Side-chain replacements in a nanobody against a cupin domain

The target is a cupin domain-containing protein from a Gammaproteobacteria bacterium.

Target sequence: MHRNELGGVPLVLDPELLAGRGLEDAPAQVGREVGNPRRIVVAPEANPKTSMLFYGDVIVVVYESPPGTFELEDTLFDEYVHVLAGKLILTDRQGNVREVDTGDHVLVPKGFCGTWKMEGEVYRELVVAEKKTLMEDARAA

Starting nanobody, numbered sequentially along the chain: QVQLVESGGGLVQVGGSLRLSCVVSGSVRNILSMGWYRQAPGKRREMVADILIYGVVVYAGSVKGRFTISRDNAKKTSYLQMNNVKPEDTGVYYCRLRSRDTYWGQGTQVTVSS

Co-folded model of the target and the binder:
Amino acid sequence: MHRNELGGVPLVLDPELLAGRGLEDAPAQVGREVGNPRRIVVAPEANPKTSMLFYGDVIVVVYESPPGTFELEDTLFDEYVHVLAGKLILTDRQGNVREVDTGDHVLVPKGFCGTWKMEGEVYRELVVAEKKTLMEDARAA
Amino acid sequence: QVQLVESGGGLVQVGGSLRLSCVVSGSVRNILSMGWYRQAPGKRREMVADILIYGVVVYAGSVKGRFTISRDNAKKTSYLQMNNVKPEDTGVYYCRLRSRDTYWGQGTQVTVSS
Repeated sequence: MHRNELGGVPLVLDPELLAGRGLEDAPAQVGREVGNPRRIVVAPEANPKTSMLFYGDVIVVVYESPPGTFELEDTLFDEYVHVLAGKLILTDRQGNVREVDTGDHVLVPKGFCGTWKMEGEVYRELVVAEKKTLMEDARAA
Repeated sequence: QVQLVESGGGLVQVGGSLRLSCVVSGSVRNILSMGWYRQAPGKRREMVADILIYGVVVYAGSVKGRFTISRDNAKKTSYLQMNNVKPEDTGVYYCRLRSRDTYWGQGTQVTVSS
């Protein structure tokens, strides 16, 4: 749902989408970062399924993936993650491990270096991130 | 080091179809989005279609339902399938990759004729 369609009306997030029903297949490649296969440590067996629930100053997305592991290096934005199914295991380069079980929340800050491991029958999350960091060129030069 | 090369532009009749390709050479980390922008003469460059890091796709309202963006990461290639083209789709189409830096291709001309 885009901001212009709502006109300032609060949006109750669709419980069907949060439960993983009605999600759309993502374009052909998997992973949290587009374009570089070397960032895949253990490839999920299928592309993720997603739905964009809100597109305004923030982007709100339901993301669902088969198990897999990605390597993240010096990430460029903050993201809030609520784990809806499965488990997220974040391991930094010092070997510190943070496990985020179904129902729990994590903030993954800009600059994170480490692995992003998704476990379970499926892994599903609700994620919130700032649109301008993802879409707009915040740096002029 | 990093280059984006568009191809597939040309002359297409109103209501016709055209497929644009963009090949990325070199290695880019932390890709935030990859997509297509266009610019008509005298106008600002505008987003046409973009794939974000969550695998969600955003389209400009003027092309939604007519254009489809896809990619093949193994080939480092992004595609824009343009169907049912209209005169207002005429312009230079640029491939864009946003990461820590923003990379643009040289552009490929699409001209919609009656």

All structures here are computed, and the effect of each replacement is inferred from the predicted interface rather than measured.

The first variant combines I31E in CDR1 with R100L in CDR3. In the starting design, I31 rests against target V34 and G35, while R100 forms a salt bridge with target D74 and touches L76. The predicted outcome is no change in affinity. E31 hydrogen-bonds to the target backbone at V34, and L100 keeps the L76 contact but gives up D74. Either the salt bridge is dispensable or the new contacts offset its loss. The starting design remains the incumbent, the best design so far.

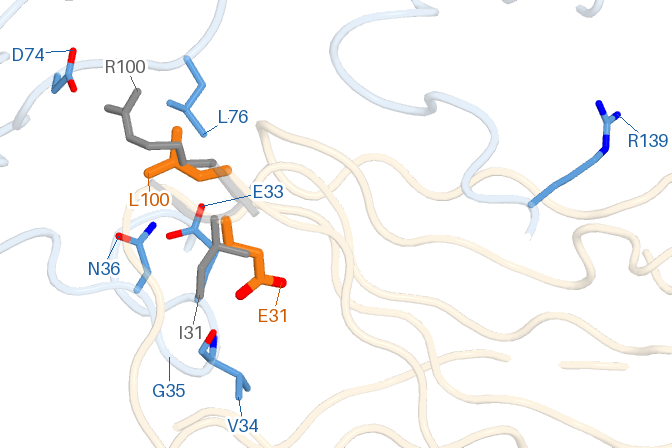
I31E and R100L near target V34, D74 and L76, with old side chains gray, new ones orange and target residues blue. Each close-up shows one of several predicted models, with close polar atoms joined by dashes; a bond that most other predictions lack is treated as absent in the text.

The next variant pairs I31K, beside the same target loop, with T102N at a CDR3 position that has no steady contact. With both in place, the target is predicted to be engaged as well as by the incumbent, which stays. The K31 backbone bonds to target N36, and N102 bonds to target D137. Position 31 accepts either charge, suggesting that it is fairly exposed.

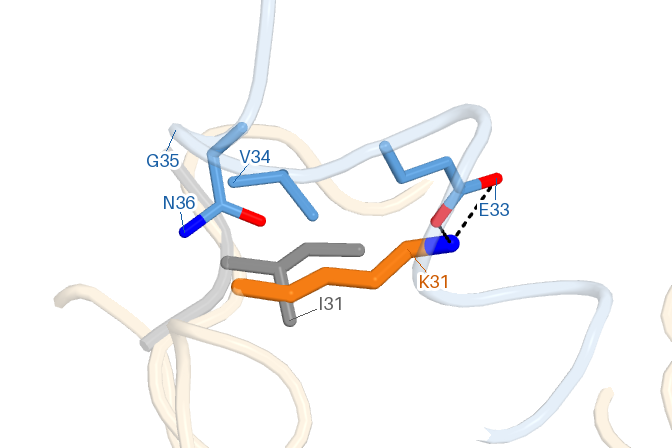
I31K beside target E33, V34, G35 and N36.

R29S removes a CDR1 arginine that pairs with target E73 but lies near the like-charged R39. It comes with V56P in CDR2, where valine touches target M52 and V61. This is probably a better binder. S29 lies against target N36, and P56 adds target T50 to the valine's contacts. Relief of repulsion and a stiffer CDR2 are both plausible causes, and the pair cannot separate them. Both replacements enter the incumbent.

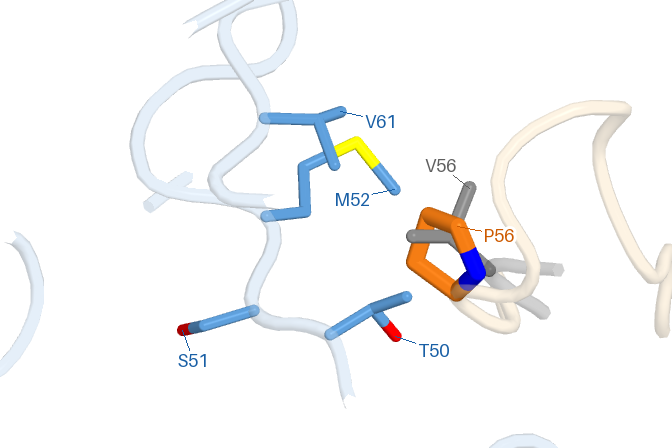
V56P among target T50, S51, M52 and V61.

R96M and R98W replace CDR3 arginines. R96 bonds to the target backbone at M135 and pairs with D137, while R98 bonds to the backbone at T133 and E136. The modelled binder holds the target far less firmly, and the variant is discarded. M96 makes no steady contact, W98 lies against target K131 and K132, and the binder shifts. The end of this target helix presumably favors positively charged hydrogen-bond donors over hydrophobic groups.

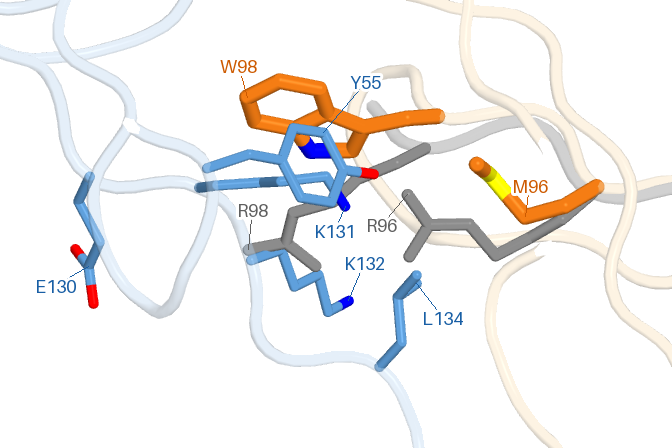
R96M and R98W near target K131, K132 and L134, with the old binder laid onto the new pose.

R100L returns, again removing the salt bridge to target D74, now with T102F, where threonine grazes target D137 and A138. Predicted affinity turns out far lower, and the pair is dropped. No reliable binding arrangement emerges. Since L100 was tolerated earlier, suspicion falls on the bulky phenylalanine, although the background has also changed.

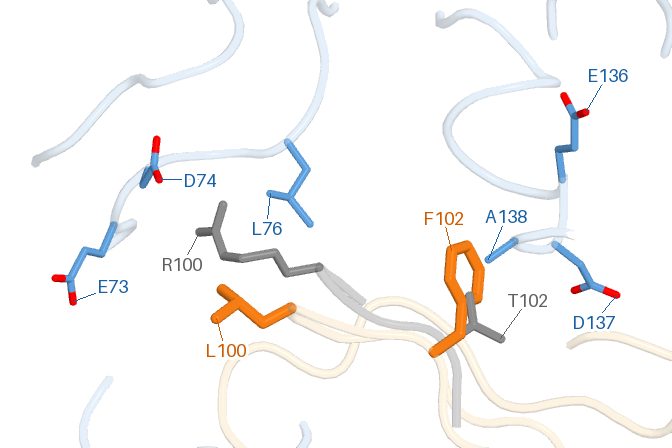
R100L and T102F near target D74, L76 and D137, laid onto the earlier design's pose.

L32Y alters a CDR1 leucine nestled against target L76, F77 and L134. Its partner, Y54I, removes a CDR2 tyrosine that touches target I59, V61, F77 and V127 and hydrogen-bonds to E79. In their presence, predicted binding is greatly diminished, so neither is kept. Y32 retains the leucine's neighbors, but I54 no longer reaches target V127 or E79. A short, nonpolar residue may leave this pocket unsatisfied, though crowding by Y32 could contribute.

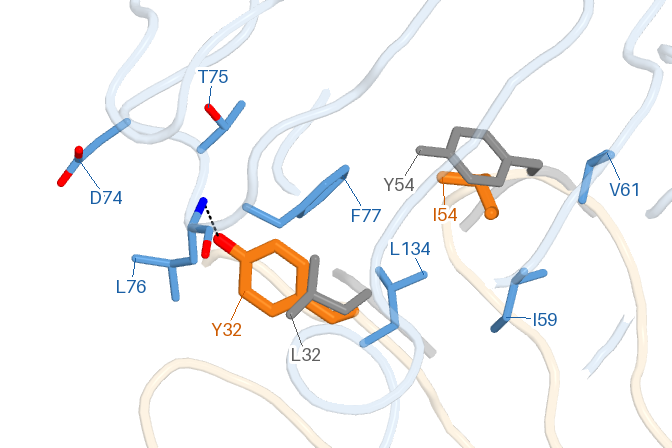
L32Y and Y54I among target V61, L76, F77 and L134.

Y54R replaces the same pocket tyrosine, and R98K removes the arginine bonded to the target backbone at T133 and E136. The predicted outcome is a gain of affinity. R54 lies along target Y63, W116 and V127 and forms salt bridges with E79 and E125, while K98 simply touches target E136. Arginine suits a pocket that combines aromatic walls with acidic groups, making it the likelier cause, though it is not tested alone. Both replacements join the incumbent.

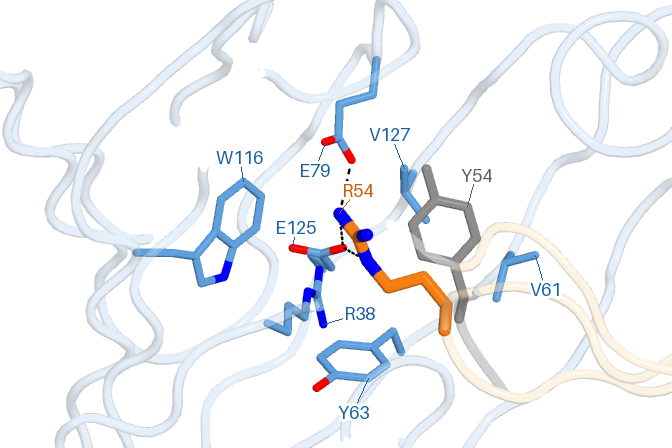
Y54R among target Y63, E79, W116, E125 and V127.

S33E replaces a CDR1 serine bonded to the target backbone at L134, and L52G strips a CDR2 side chain from target I59 and M135. With these in place, the target is predicted to be engaged far worse than by the incumbent, which stands. The model finds no dependable pose. Lost hydrophobic contact and a charge near a backbone carbonyl could each be responsible.

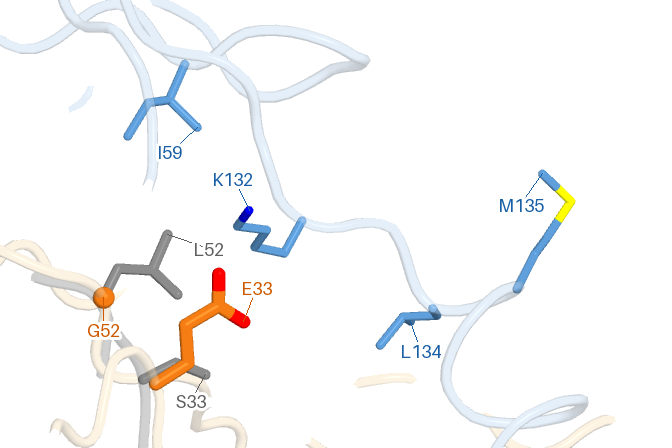
S33E and L52G near target I59, L134 and M135.

I31L changes the contact with target V34, while V58Y enlarges a CDR2 residue touching target M52 and Y55. This is probably a much worse binder, and it is set aside. L31 moves toward target G35 and Y58 reaches target H2, but binder N30 and I53 lose target E73 and F77, respectively. Given the earlier tolerance at position 31, the tyrosine may be what unsettles the fit.

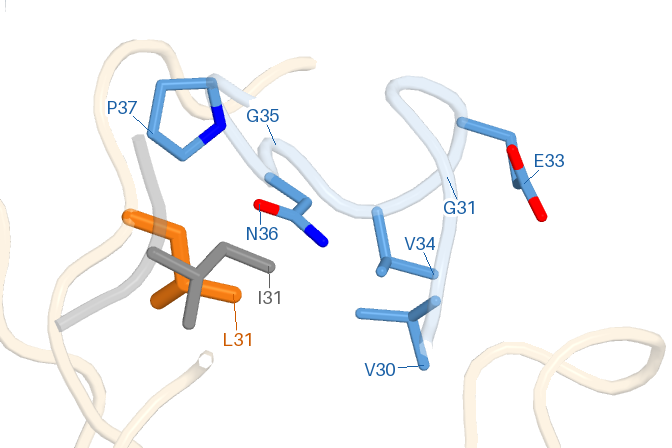
I31L beside target V34, G35 and N36.

L52P and I53P put prolines into CDR2, where leucine meets target I59 and M135 and isoleucine meets target F77 and L134. The modelled binder holds the target much less firmly, so the incumbent is retained. The prolines keep these contacts except I59, yet the binder shifts and its R54 leaves target V127. Adjacent prolines probably distort the loop that presents the arginine.

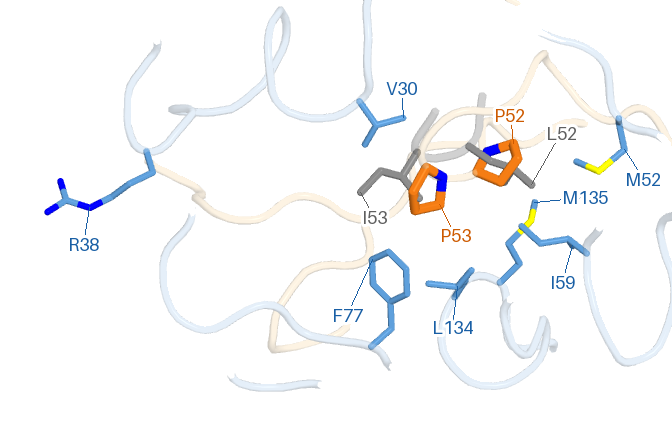
L52P and I53P near target I59, F77, L134 and M135.

N30G and S33D replace CDR1 residues that bond to the target backbone, N30 at E73 and D74 and S33 at L134. Predicted affinity turns out much lower, and neither is adopted. Those bonds disappear, as do the contacts of binder D50 and L52 with target M135. Glycine has no side chain and aspartate is a poor hydrogen-bond donor, which may explain the loss.

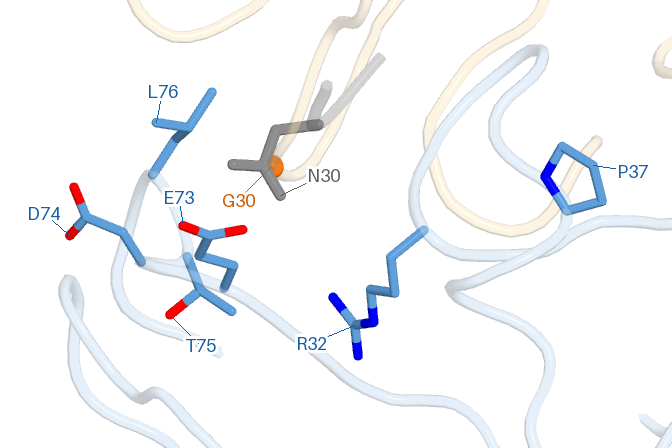
N30G beside target E73, D74 and L76.

R54T removes the arginine paired with target E79 and E125, and G55L enlarges a CDR2 glycine that skims target A26, P27 and T50. In their presence, predicted binding is sharply diminished, and the variant is rejected. No credible complex is modelled. Threonine is presumably too short to reach the glutamates, and leucine may crowd the turn.

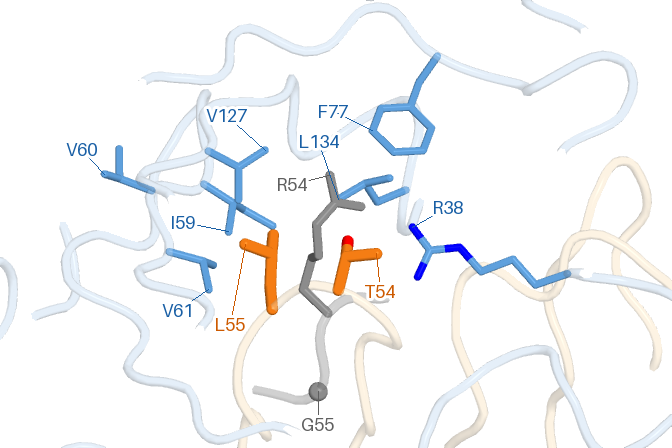
R54T and G55L near target V61, F77 and V127, laid onto the earlier design's pose.

S33N changes the serine bonded to target L134, and T102R changes a threonine now touching target D137. The predicted outcome is unchanged affinity, leaving the incumbent in place. N33 preserves the backbone bond, consistent with a need for a donor there. R102 forms a salt bridge with target D137 but approaches target R139, so attraction and repulsion may cancel.

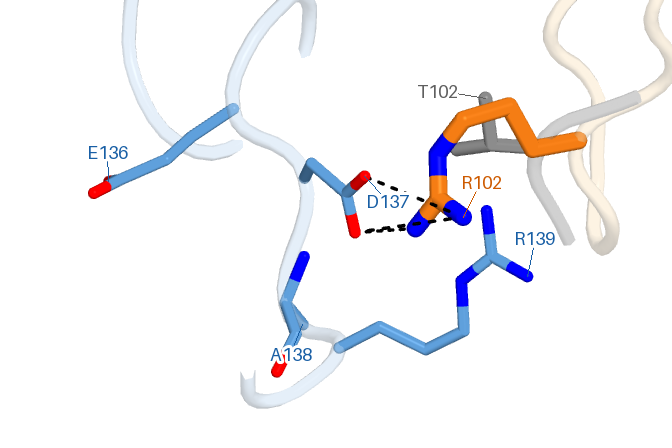
T102R near target E136, D137 and R139.

G26I and S29N alter CDR1 residues in light contact with the target, G26 at V34 and G35 and S29 at N36. With both in place, the target is predicted to be engaged about as well as by the incumbent, which is kept. I26 finds no steady partner, and N29 hydrogen-bonds to target N36. Such an exposed bond probably gains little over bonding to water.

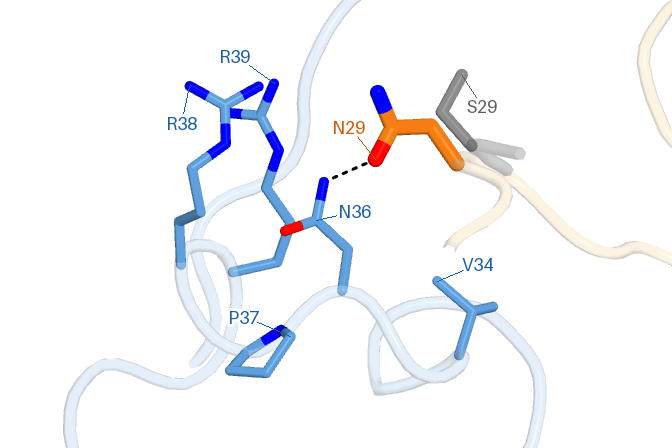
S29N beside target N36, P37 and R39.

I53L reshapes the residue against target F77 and L134, and G55Y enlarges the glycine near target P27 and T50. This is probably a far worse binder and is not carried forward. The binder shifts, and L53 loses target L134. The new tyrosine reaches target V127 and E79, while binder R54 loses V127, suggesting competition for one pocket.

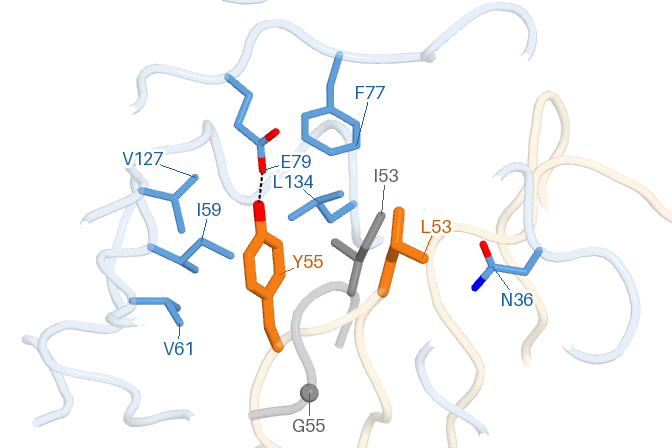
I53L and G55Y among target V61, F77, E79, V127 and L134.

G55P replaces that glycine again, alongside R96K at the arginine bonded to the target backbone at M135. The modelled binder holds the target far less firmly, and the incumbent stays. P55 meets target A26, Q29 and P48, K96 scarcely reaches target M135, and the binder shifts. The turn may need glycine's backbone freedom, or lysine may fail to mimic arginine's hydrogen bonding.

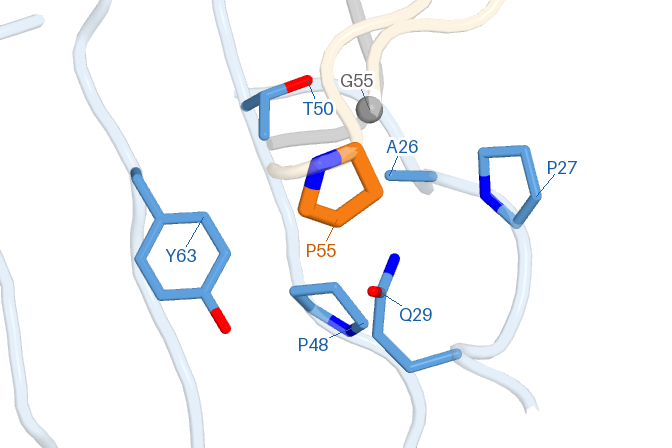
G55P near target A26, P27, Q29 and P48.

G26V replaces the glycine near target V34 and G35, and P56M the proline against target M52 and V61. Predicted affinity turns out essentially unchanged, so neither is taken up. V26 makes no steady contact, while M56 keeps the proline's neighbors and adds target T50 and S51. Proline's rigidity therefore seems inessential in this background.

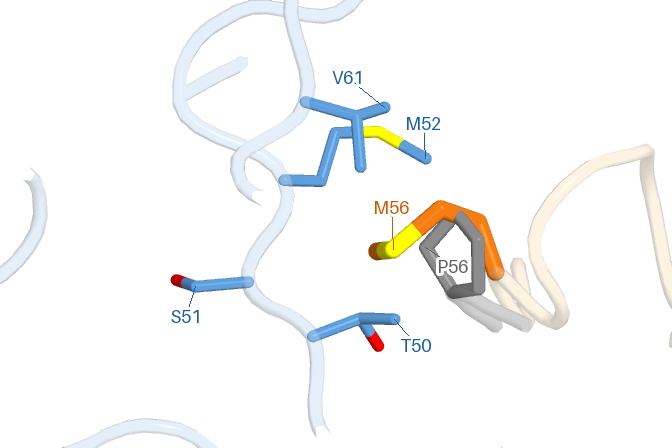
P56M among target T50, S51, M52 and V61.

L32V shortens the leucine against target L76, F77 and L134, and R96I removes the arginine bonded to target M135. In their presence, predicted binding is greatly diminished, and both are discarded. V32 keeps the same neighbors, whereas I96 only touches target E136. Binder K98 takes over the bond to M135, evidently without rescuing the variant. Losing R96 is a likely cause, though valine may also fit more loosely.

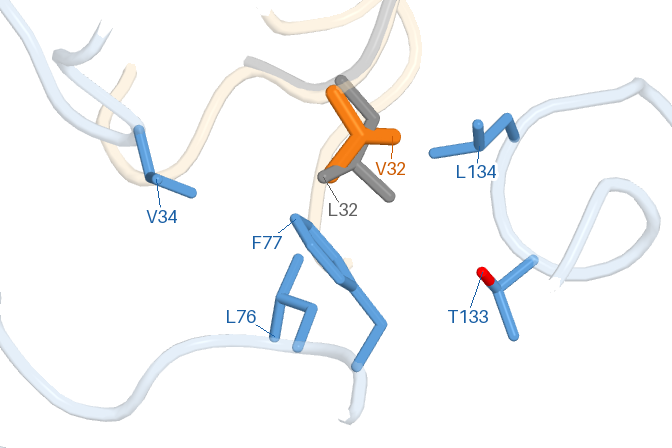
L32V near target L76, F77 and L134.

The best design overall carries R29S, Y54R, V56P and R98K, and is predicted to bind far better than the start.

Final sequence: QVQLVESGGGLVQVGGSLRLSCVVSGSVSNILSMGWYRQAPGKRREMVADILIRGPVVYAGSVKGRFTISRDNAKKTSYLQMNNVKPEDTGVYYCRLKSRDTYWGQGTQVTVSS

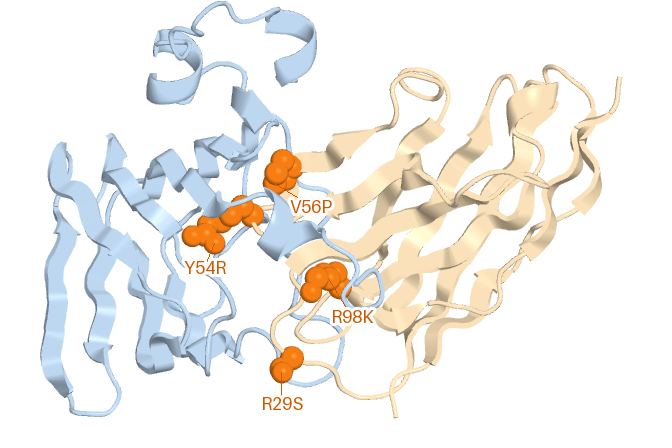
The final complex, with the target pale blue, the binder pale orange and side chains that differ from the start as orange spheres.

Because every variant changes a pair of residues, the preferences at single positions are inferences. The predictions favor arginine at binder position 54, reaching past target Y63 and W116 to E79 and E125, with glycine beside it at 55. They favor aliphatic L32, L52 and I53 against the hydrophobic surface of target I59, L76, F77, L134 and M135. They also favor hydrogen-bond donors facing the target backbone: N30, serine or asparagine at 33, and arginine at 96.

Binder positions 26, 31 and 102 allow some variety. Position 29 accepts serine or asparagine, 56 proline or methionine, and 98 lysine. The predictions argue against short side chains at 54, any replacement tried at 55 or 96, acids at 33, glycine at 30 or 52, prolines at 52 and 53, and aromatic bulk at 32, 58, 98 or 102.